Design review: a minibinder against a viral DUF4926 protein

The target is a DUF4926 domain-containing protein from an unclassified Annadreamyvirus, and the sequence used may be one domain of it. Its binding site is mostly β-strand, with adjoining loops.

Target sequence: MGDEMTEVDVLFPYQIDVEDYVEFTDTKGEKHSGVVLDIEDLGDVFLITLSDDEEGDADTYEMSANEGASLLMYSSVAV

Starting design, a four-helix minibinder of 87 residues: NSARAERRAEILARILRKAGDNAELFRKIWDKAEEYADDEDLSRSEIVERILREVRREIGEESDELDEMIRFNARQFLRILRRIAAQ

Folding the sequences together gives this model.
């Protein structure tokens, strides 16, 4: 089974916008992915709020200003 | 300018290489996103829904799974194109 989510660009936190679907590693070393609902710039770190598509639980994670987030596309079924 | 055009072409090539059997579909979505990239009157959600309808019409096929794939990538491709234009 091939990848369903594929990185098509890499964004620093200041380049991320609300509604982007991204994957990044937080400052604790844990990976998260989801739709960006909110971004708060704290300087050396950003607080990124992500939502799961599956009924909207949202959690906020800390991302280093120097970390890169993968902007993802979705491919699962051939037409 | 040529730098922007080169960046767009680079990303599209990556998209199409990684799309596999979906390459024709993803090209249609990308082309529609390009048509709307400069639109300042419609919201992003409205543009995505228009892209969905137009792509479904072209391929003559619809399903919840296909709709989700089109909507997701239309949103992402539109954002990519607009981000490049702002650089």

The site offers hydrophobic side chains, including V8, Y21, L71, M73 and Y74, alongside the acidic D9, D17, E19 and D20. The starting binder meets it mainly through helices 1 and 4. All structures and binding changes here come from computational prediction, and none is measured. Each step makes substitutions in the binder and is judged against the best design so far.

Step 1 is R14Y/F72Q/R83K. In helix 1, R14 rests on target V8. In helix 4, F72 sits among target M5, Y21, M73 and Y74, while R83 touches target L11 and pairs with target D20. Introducing these substitutions decreases predicted affinity. No reliable complex emerges, so new contacts cannot be read. Polar glutamine may be a poor replacement for a well-packed ring, though its effect is not isolated.

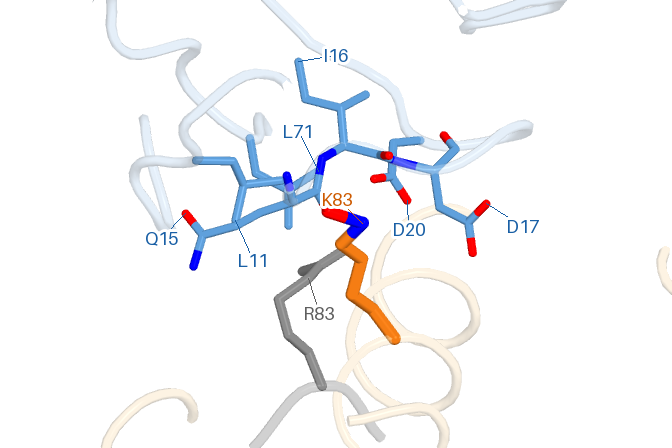
R83K near target L11, D17 and D20, with the old side chain gray, the new one orange and target residues blue. Throughout, dashed lines are the polar contacts of just the one model drawn; only those that persist from model to model count as bonds in the text.

Step 2 is F26H/R44E/Q76G. F26 in helix 2 lies against target M73 and S75, and R44 in helix 3 bonds to the target's V18 backbone and E19 side chain. Q76 in helix 4 hydrogen-bonds to the backbone of target Y21 and L72. The prediction flags a possible large loss of affinity, with the binder's placement unresolved. Glycine cannot make glutamine's side-chain bonds and tends to loosen helices, which offers one explanation.

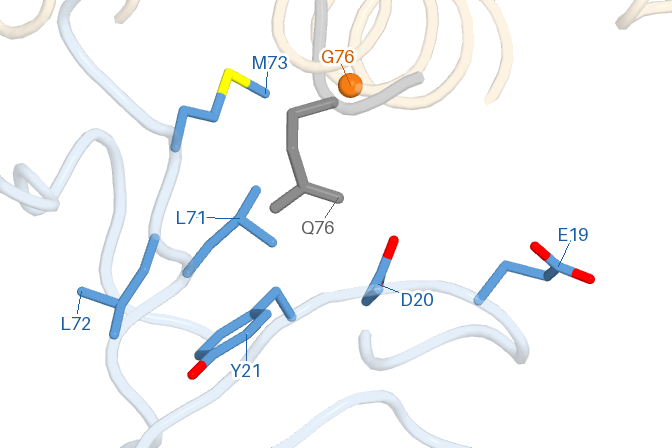
Q76G beside target Y21, L71 and L72.

Step 3 is R7L/M69L/F72Y. R7 in helix 1 forms a salt bridge with target D9, M69 in helix 4 leans on target Y74 and S75, and F72 contacts the cluster around target Y21. With these on the binder, modelled binding is sharply down against the best design so far, and the docking is uncertain. The removed charge, the branched leucine or the added hydroxyl could each be costly.

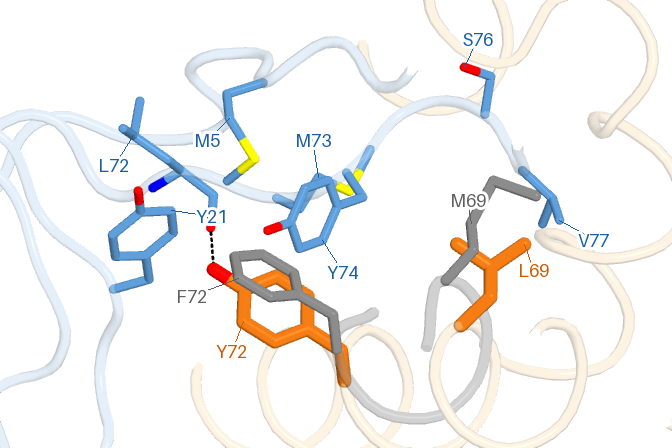
F72Y and M69L with target M5, Y21, M73 and Y74.

Step 4 is K18G/Q76L/I80K. K18 in helix 1 touches target T6, Q76 bonds to the target backbone, and I80 in helix 4 rests on target L71. The variant is predicted to be less able to bind, and it finds no dependable position. Plausibly the chemistry is mismatched, since leucine cannot supply those hydrogen bonds and lysine brings charge to a hydrophobic contact.

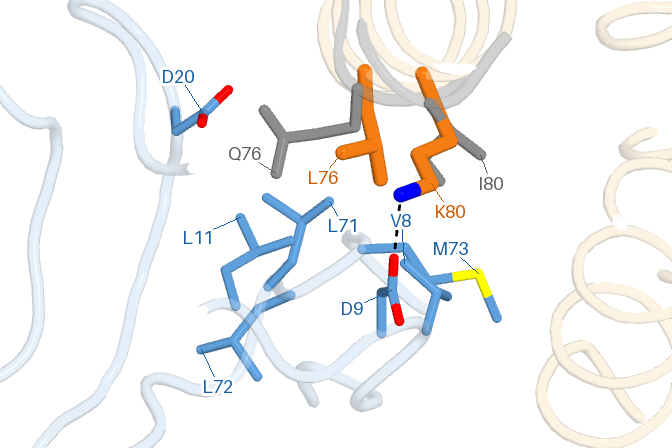
Q76L and I80K near target L11, L71 and L72.

Step 5 is E68L/F77V/R79I, all in helix 4. E68 touches target Y74 and lies near the like-charged target D53, F77 contacts target M73, and R79 pairs with target D17 and D20. Predicted binding worsens greatly, leaving no trustworthy geometry. Any relief of repulsion may be outweighed by removing the arginine's salt bridges and shrinking the aromatic side chain.

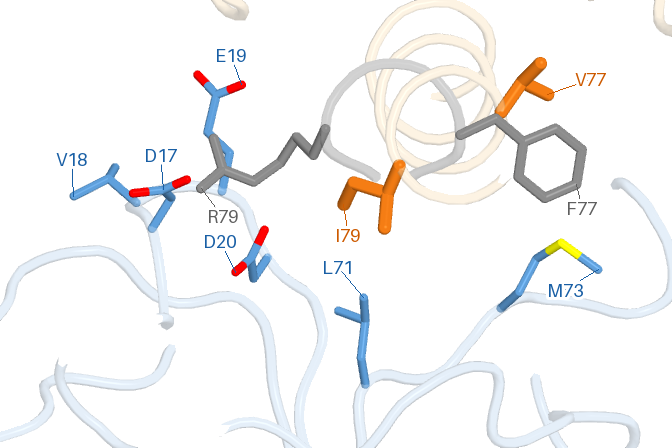
R79I and F77V with target D17, D20 and M73.

Step 6 is R7K/N22L/L66H. R7 pairs with target D9, the loop residue N22 hydrogen-bonds to target S75, and L66 in helix 4 only grazes target V79. If tested, this variant is expected to come out behind the best design so far. Its contacts are unresolved. Leucine cannot replace the asparagine's bond, and lysine keeps arginine's charge with less reach, so either might contribute.

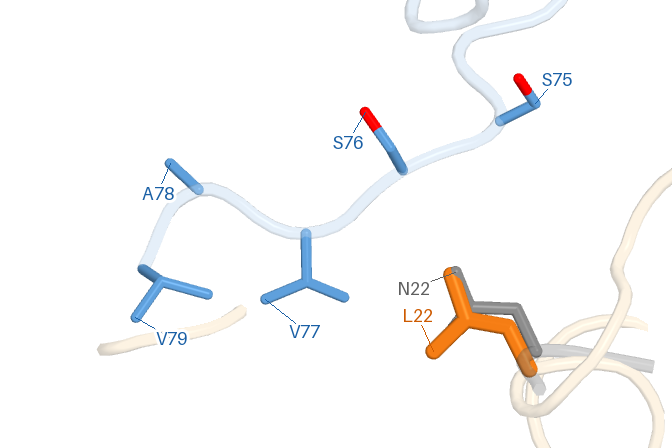
N22L beside target S75, S76 and V77.

Step 7 is D21L/E68S/R75H. D21, in a loop, has no lasting target contact, E68 lies on target Y74, and R75 in helix 4 brushes target E19. Introducing the set greatly decreases computed affinity, and no clear binding mode remains. The modest contacts of the old residues do not explain so large a loss.

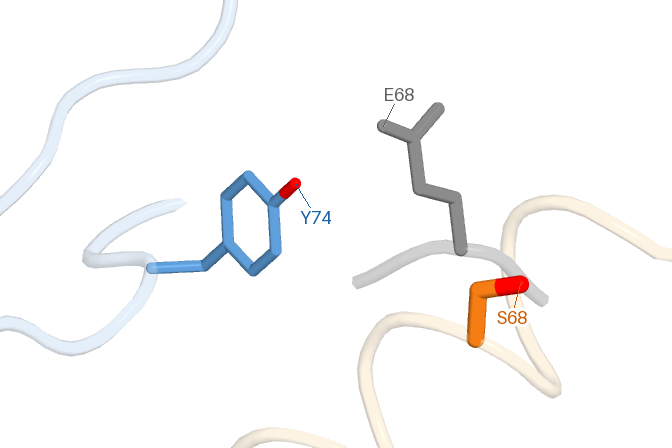
E68S next to target Y74.

Step 8 is A19L/N73A/R83Y. A19 in helix 1 lightly touches target M73 and S75, N73 in helix 4 hydrogen-bonds to the backbone of target Y74, and R83 pairs with target D20. The model flags a possible steep drop in affinity and cannot place the binder reliably. Removing those polar interactions is a likely cost, and leucine may crowd a space that alanine fits.

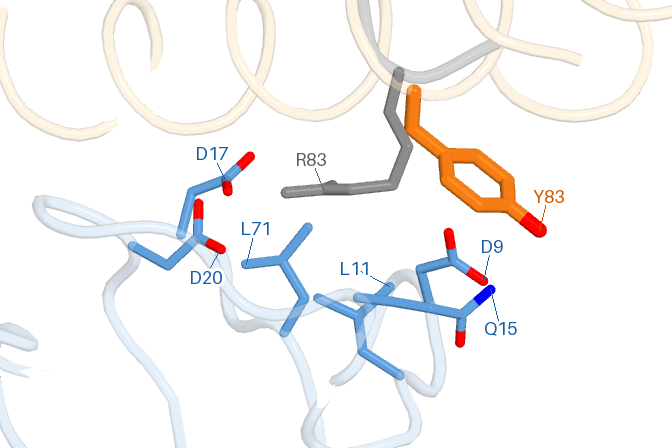
R83Y, laid onto the earlier design's pose, near target L11, D17 and D20.

Step 9 is N73G alone, at the residue that bonds to the backbone of target Y74. With glycine here, predicted binding is far down against the best design so far, and the complex is poorly defined. This loss belongs to a single position. It probably reflects the missing hydrogen bond, a more flexible helix 4, or both.

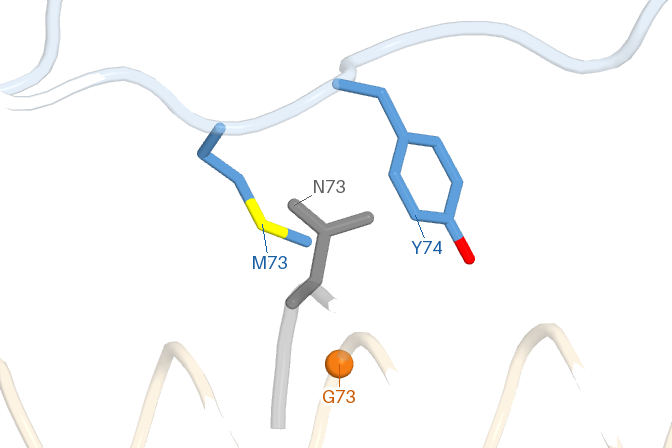
N73G beside target M73 and Y74.

Step 10 is R7H/F26H/N73I. R7 pairs with target D9, F26 covers target M73 and S75, and N73 bonds to target Y74. The variant is predicted to leave the binder much less able to bind, with no settled arrangement. Isoleucine, like alanine and glycine, lacks asparagine's amide. That fits a need for the hydrogen bond, although both histidines could add to the loss.

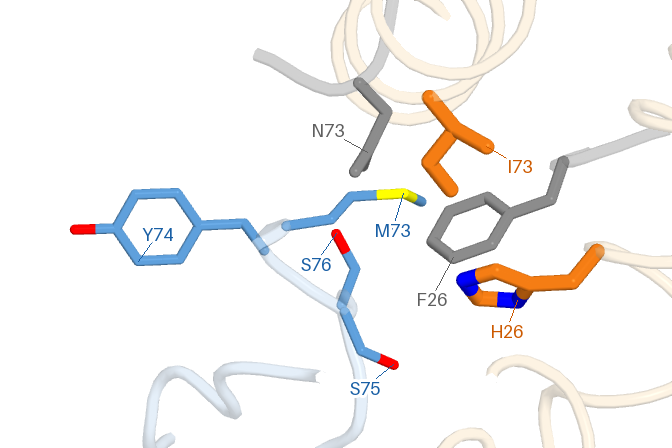
F26H and N73I with target M73, Y74 and S75.

Step 11 is R44K/E65R/R83F. R44 engages target V18 and E19, E65 in helix 4 touches target V77, and R83 meets target L11 and D20. Computed binding worsens markedly, and the new contacts cannot be assigned. Phenylalanine cannot pair with an aspartate, which makes position 83 a suspect, but the charge reversal at 65 could matter too.

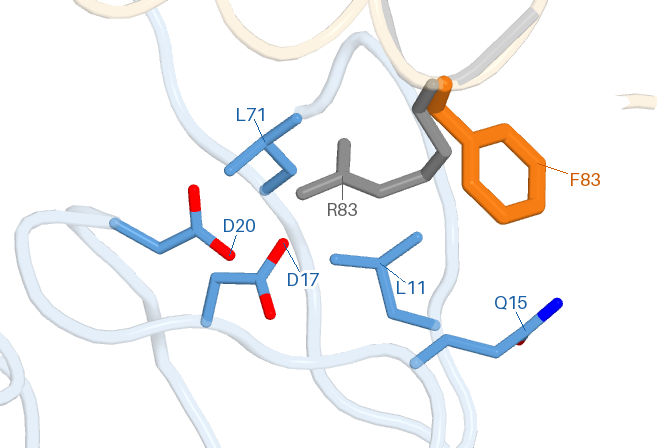
R83F, superimposed on the earlier design's pose, with target L11, D17 and D20.

Step 12 is N1S/K18E/I59V. K18 rests on target T6, while N1 at the chain's start and I59 in helix 3 make no persistent contact. If tested, this variant is expected to come out ahead, and all three substitutions are carried forward. E18 still touches target T6. Binder R14 now lies against target E7, forming a salt bridge and a backbone hydrogen bond, and binder E68 is no longer close to target D53. Glutamate one helical turn from R14 may help orient it where lysine would repel it, though no substitution can be credited alone.

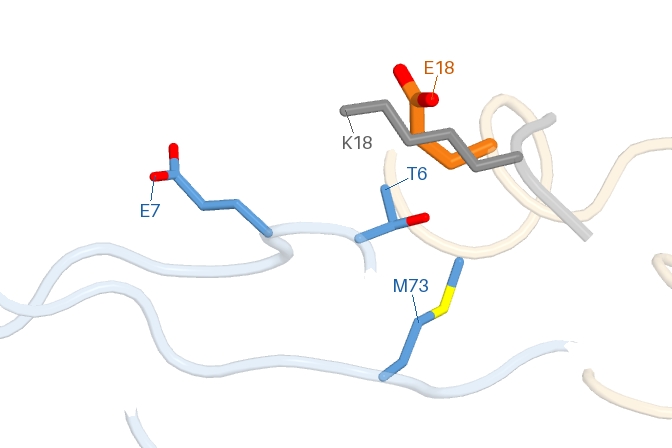
K18E near target T6, E7 and M73.

Step 13 is R44L. In the current design, R44 lies against target E19 and forms a salt bridge with it. Introducing leucine increases predicted affinity, and it is kept. L44 still touches target E19, and binder R75 gains a hydrogen bond to that residue's backbone. Packing is lost between R14 and target E7, F77 and target M73, and R79 and target D17. The salt bridge from position 44 thus appears dispensable, perhaps because removing one arginine lets another approach the same acidic residue.

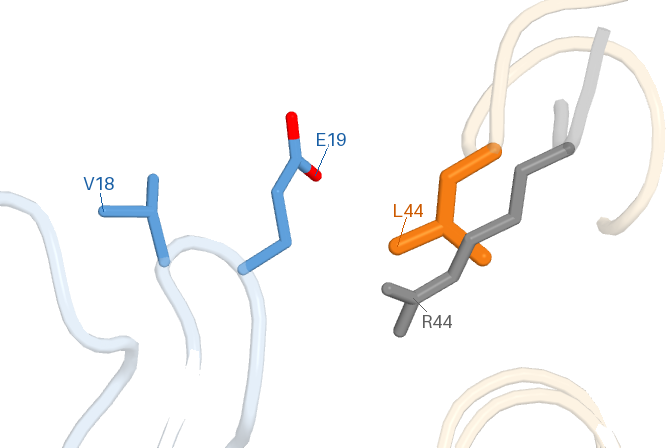
R44L beside target V18 and E19.

Step 14 is E18R/A19P/E61Y. E18 touches target T6, while A19 and the loop residue E61 only skim target M73 and V79, respectively. The prediction flags a possible major loss of affinity and yields no credible complex. Proline probably disturbs helix 1, and a positive charge at 18 may unsettle the nearby binder R14.

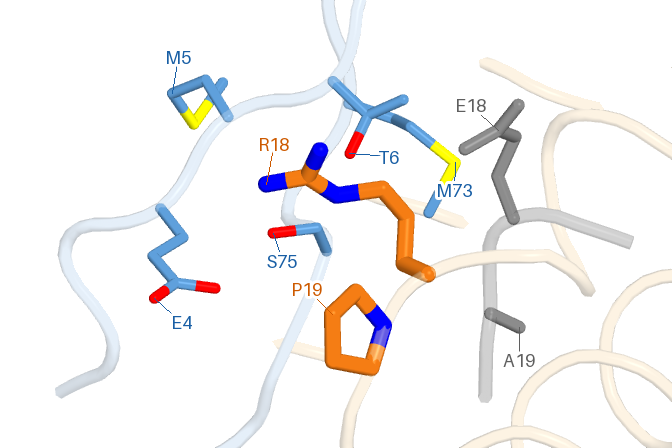
E18R and A19P with target T6, M73 and S75.

Step 15 is R14D/I15M/E18F, all in helix 1. R14 engages target E7 and V8, I15 sits against target V8 and M73, and E18 meets target T6. With these on the binder, modelled binding falls far below the best design so far, and its orientation is uncertain. Aspartate would face target E7 with a like charge, a plausible penalty, and the other replacements may fit poorly against the strands.

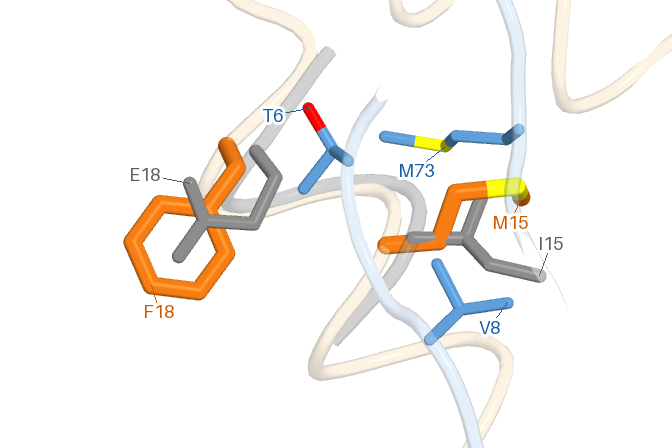
E18F and I15M, laid onto the earlier design's pose, near target T6, V8 and M73.

Step 16 is N22D/F26G/R83H. N22 now only grazes target S75 and S76, and F26 covers target M73 and S75. R83 touches target L11, bonds to the backbone of target Q15 and pairs with target D17 and D20. This variant is predicted to be far less able to bind, and no firm interface emerges. Glycine removes the ring's packing and histidine is short and mostly uncharged, so both hydrophobic and ionic contacts probably suffer.

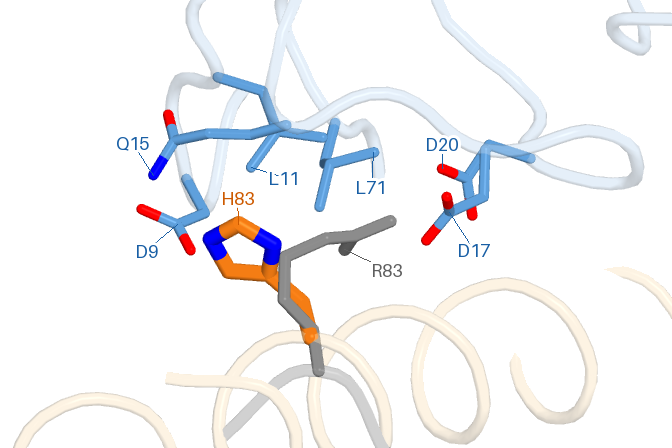
R83H, overlaid on the earlier design's pose, with target L11, Q15, D17 and D20.

Step 17 is M69A, at a residue lying along target Y74, S75 and S76. Predicted binding worsens, so methionine stays. A69 touches target Y74 and V77 but misses both serines, and binder L44 leaves target E19. Elsewhere, E18 gains a hydrogen bond to target T6, F26 reaches target Y74 and F77 regains target M73. These gains apparently do not make up for the long side chain's coverage of the strand's end.

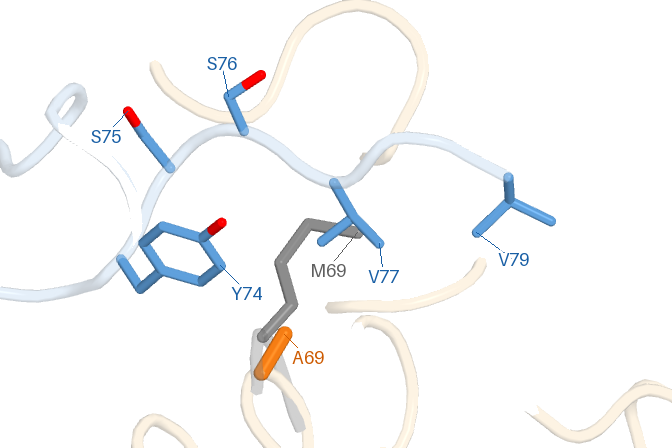
M69A beside target Y74, S75, S76 and V77.

Step 18 is D41E, in a binder loop with no stable target contact. If tested, it is expected to come out about level with the best design so far, and it is not kept. E41 likewise makes no lasting contact, although binder E65 and M69 pick up target A78 and V79, respectively. Keeping the charge at a noncontacting position probably changes little, and touching the target's tail seems to add little.

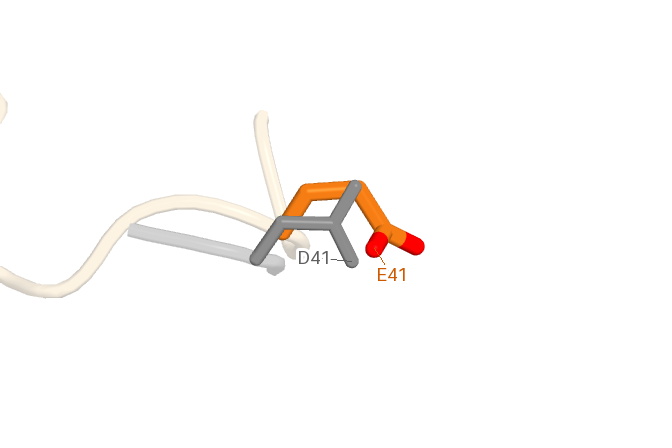
D41E, with no target residue near enough to be drawn.

Step 19 is R8K/I15V/L44E. R8 in helix 1 has no regular target partner, I15 rests on target V8 and M73, and L44 touches target E19. Introducing these substitutions greatly increases predicted affinity, and all are kept. V15 retains both hydrophobic partners, while K8 and E44 make no sustained contact. Binder I11 now reaches target D9, E18 reaches target M73, and N22 again hydrogen-bonds to target S75. Q76 loses its packing against target Y21, and R79 its salt bridge to target D17. The smaller valine may let helix 1 settle closer, although its effect is not isolated. Glutamate at 44 is tolerated here, which suggests that the loss in step 2 owes more to F26H or Q76G.

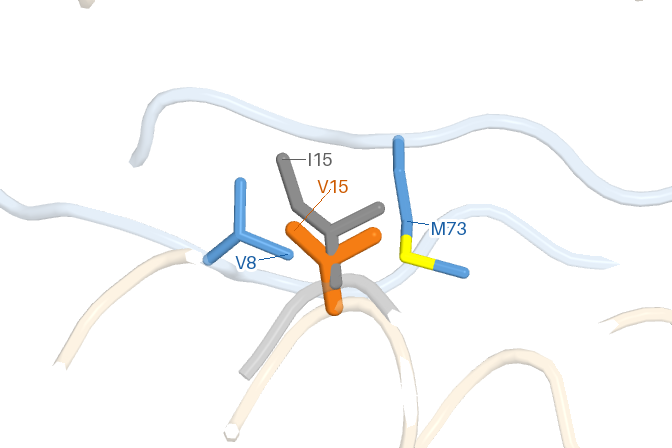
I15V against target V8 and M73.

The best design overall is the product of step 19. It carries N1S/R8K/I15V/K18E/R44E/I59V relative to the start and is predicted to bind far better, with a confidently modelled interface.

Final sequence: SSARAERKAEILARVLREAGDNAELFRKIWDKAEEYADDEDLSESEIVERILREVRREVGEESDELDEMIRFNARQFLRILRRIAAQ

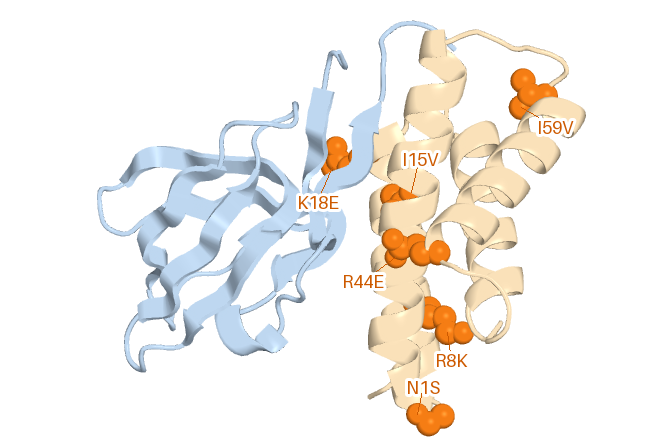
The whole final complex, with the target pale blue, the binder pale orange and side chains that differ from the start as orange spheres.

The predictions favor a binder that surrounds target M73 and its neighbors with hydrophobic side chains while hydrogen-bonding to the target backbone. Phenylalanines at binder positions 26, 72 and 77 supply that packing, together with V15, M69 and I80. The amides of N73 and Q76 supply the backbone bonds. Single substitutions support asparagine at 73 and a long side chain at 69 most directly, while the other preferences rest on contacts and combined changes.

Around this center, the predictions favor arginines facing the target's acids: R7 at target D9, R14 at target E7, R75 at target E19, and R79 and R83 around target D20 and D17. Helix 1 fares best in a design with compact valine at 15 and glutamate at 18, followed by loop residue N22 bonding to target S75. Position 44 needs no positive charge. The changes to avoid, as far as these predictions show, are glycine or proline in the contacting helices, polar or charged replacements in the hydrophobic center, and loss of the backbone-binding amides or of the arginines at 14, 79 and 83.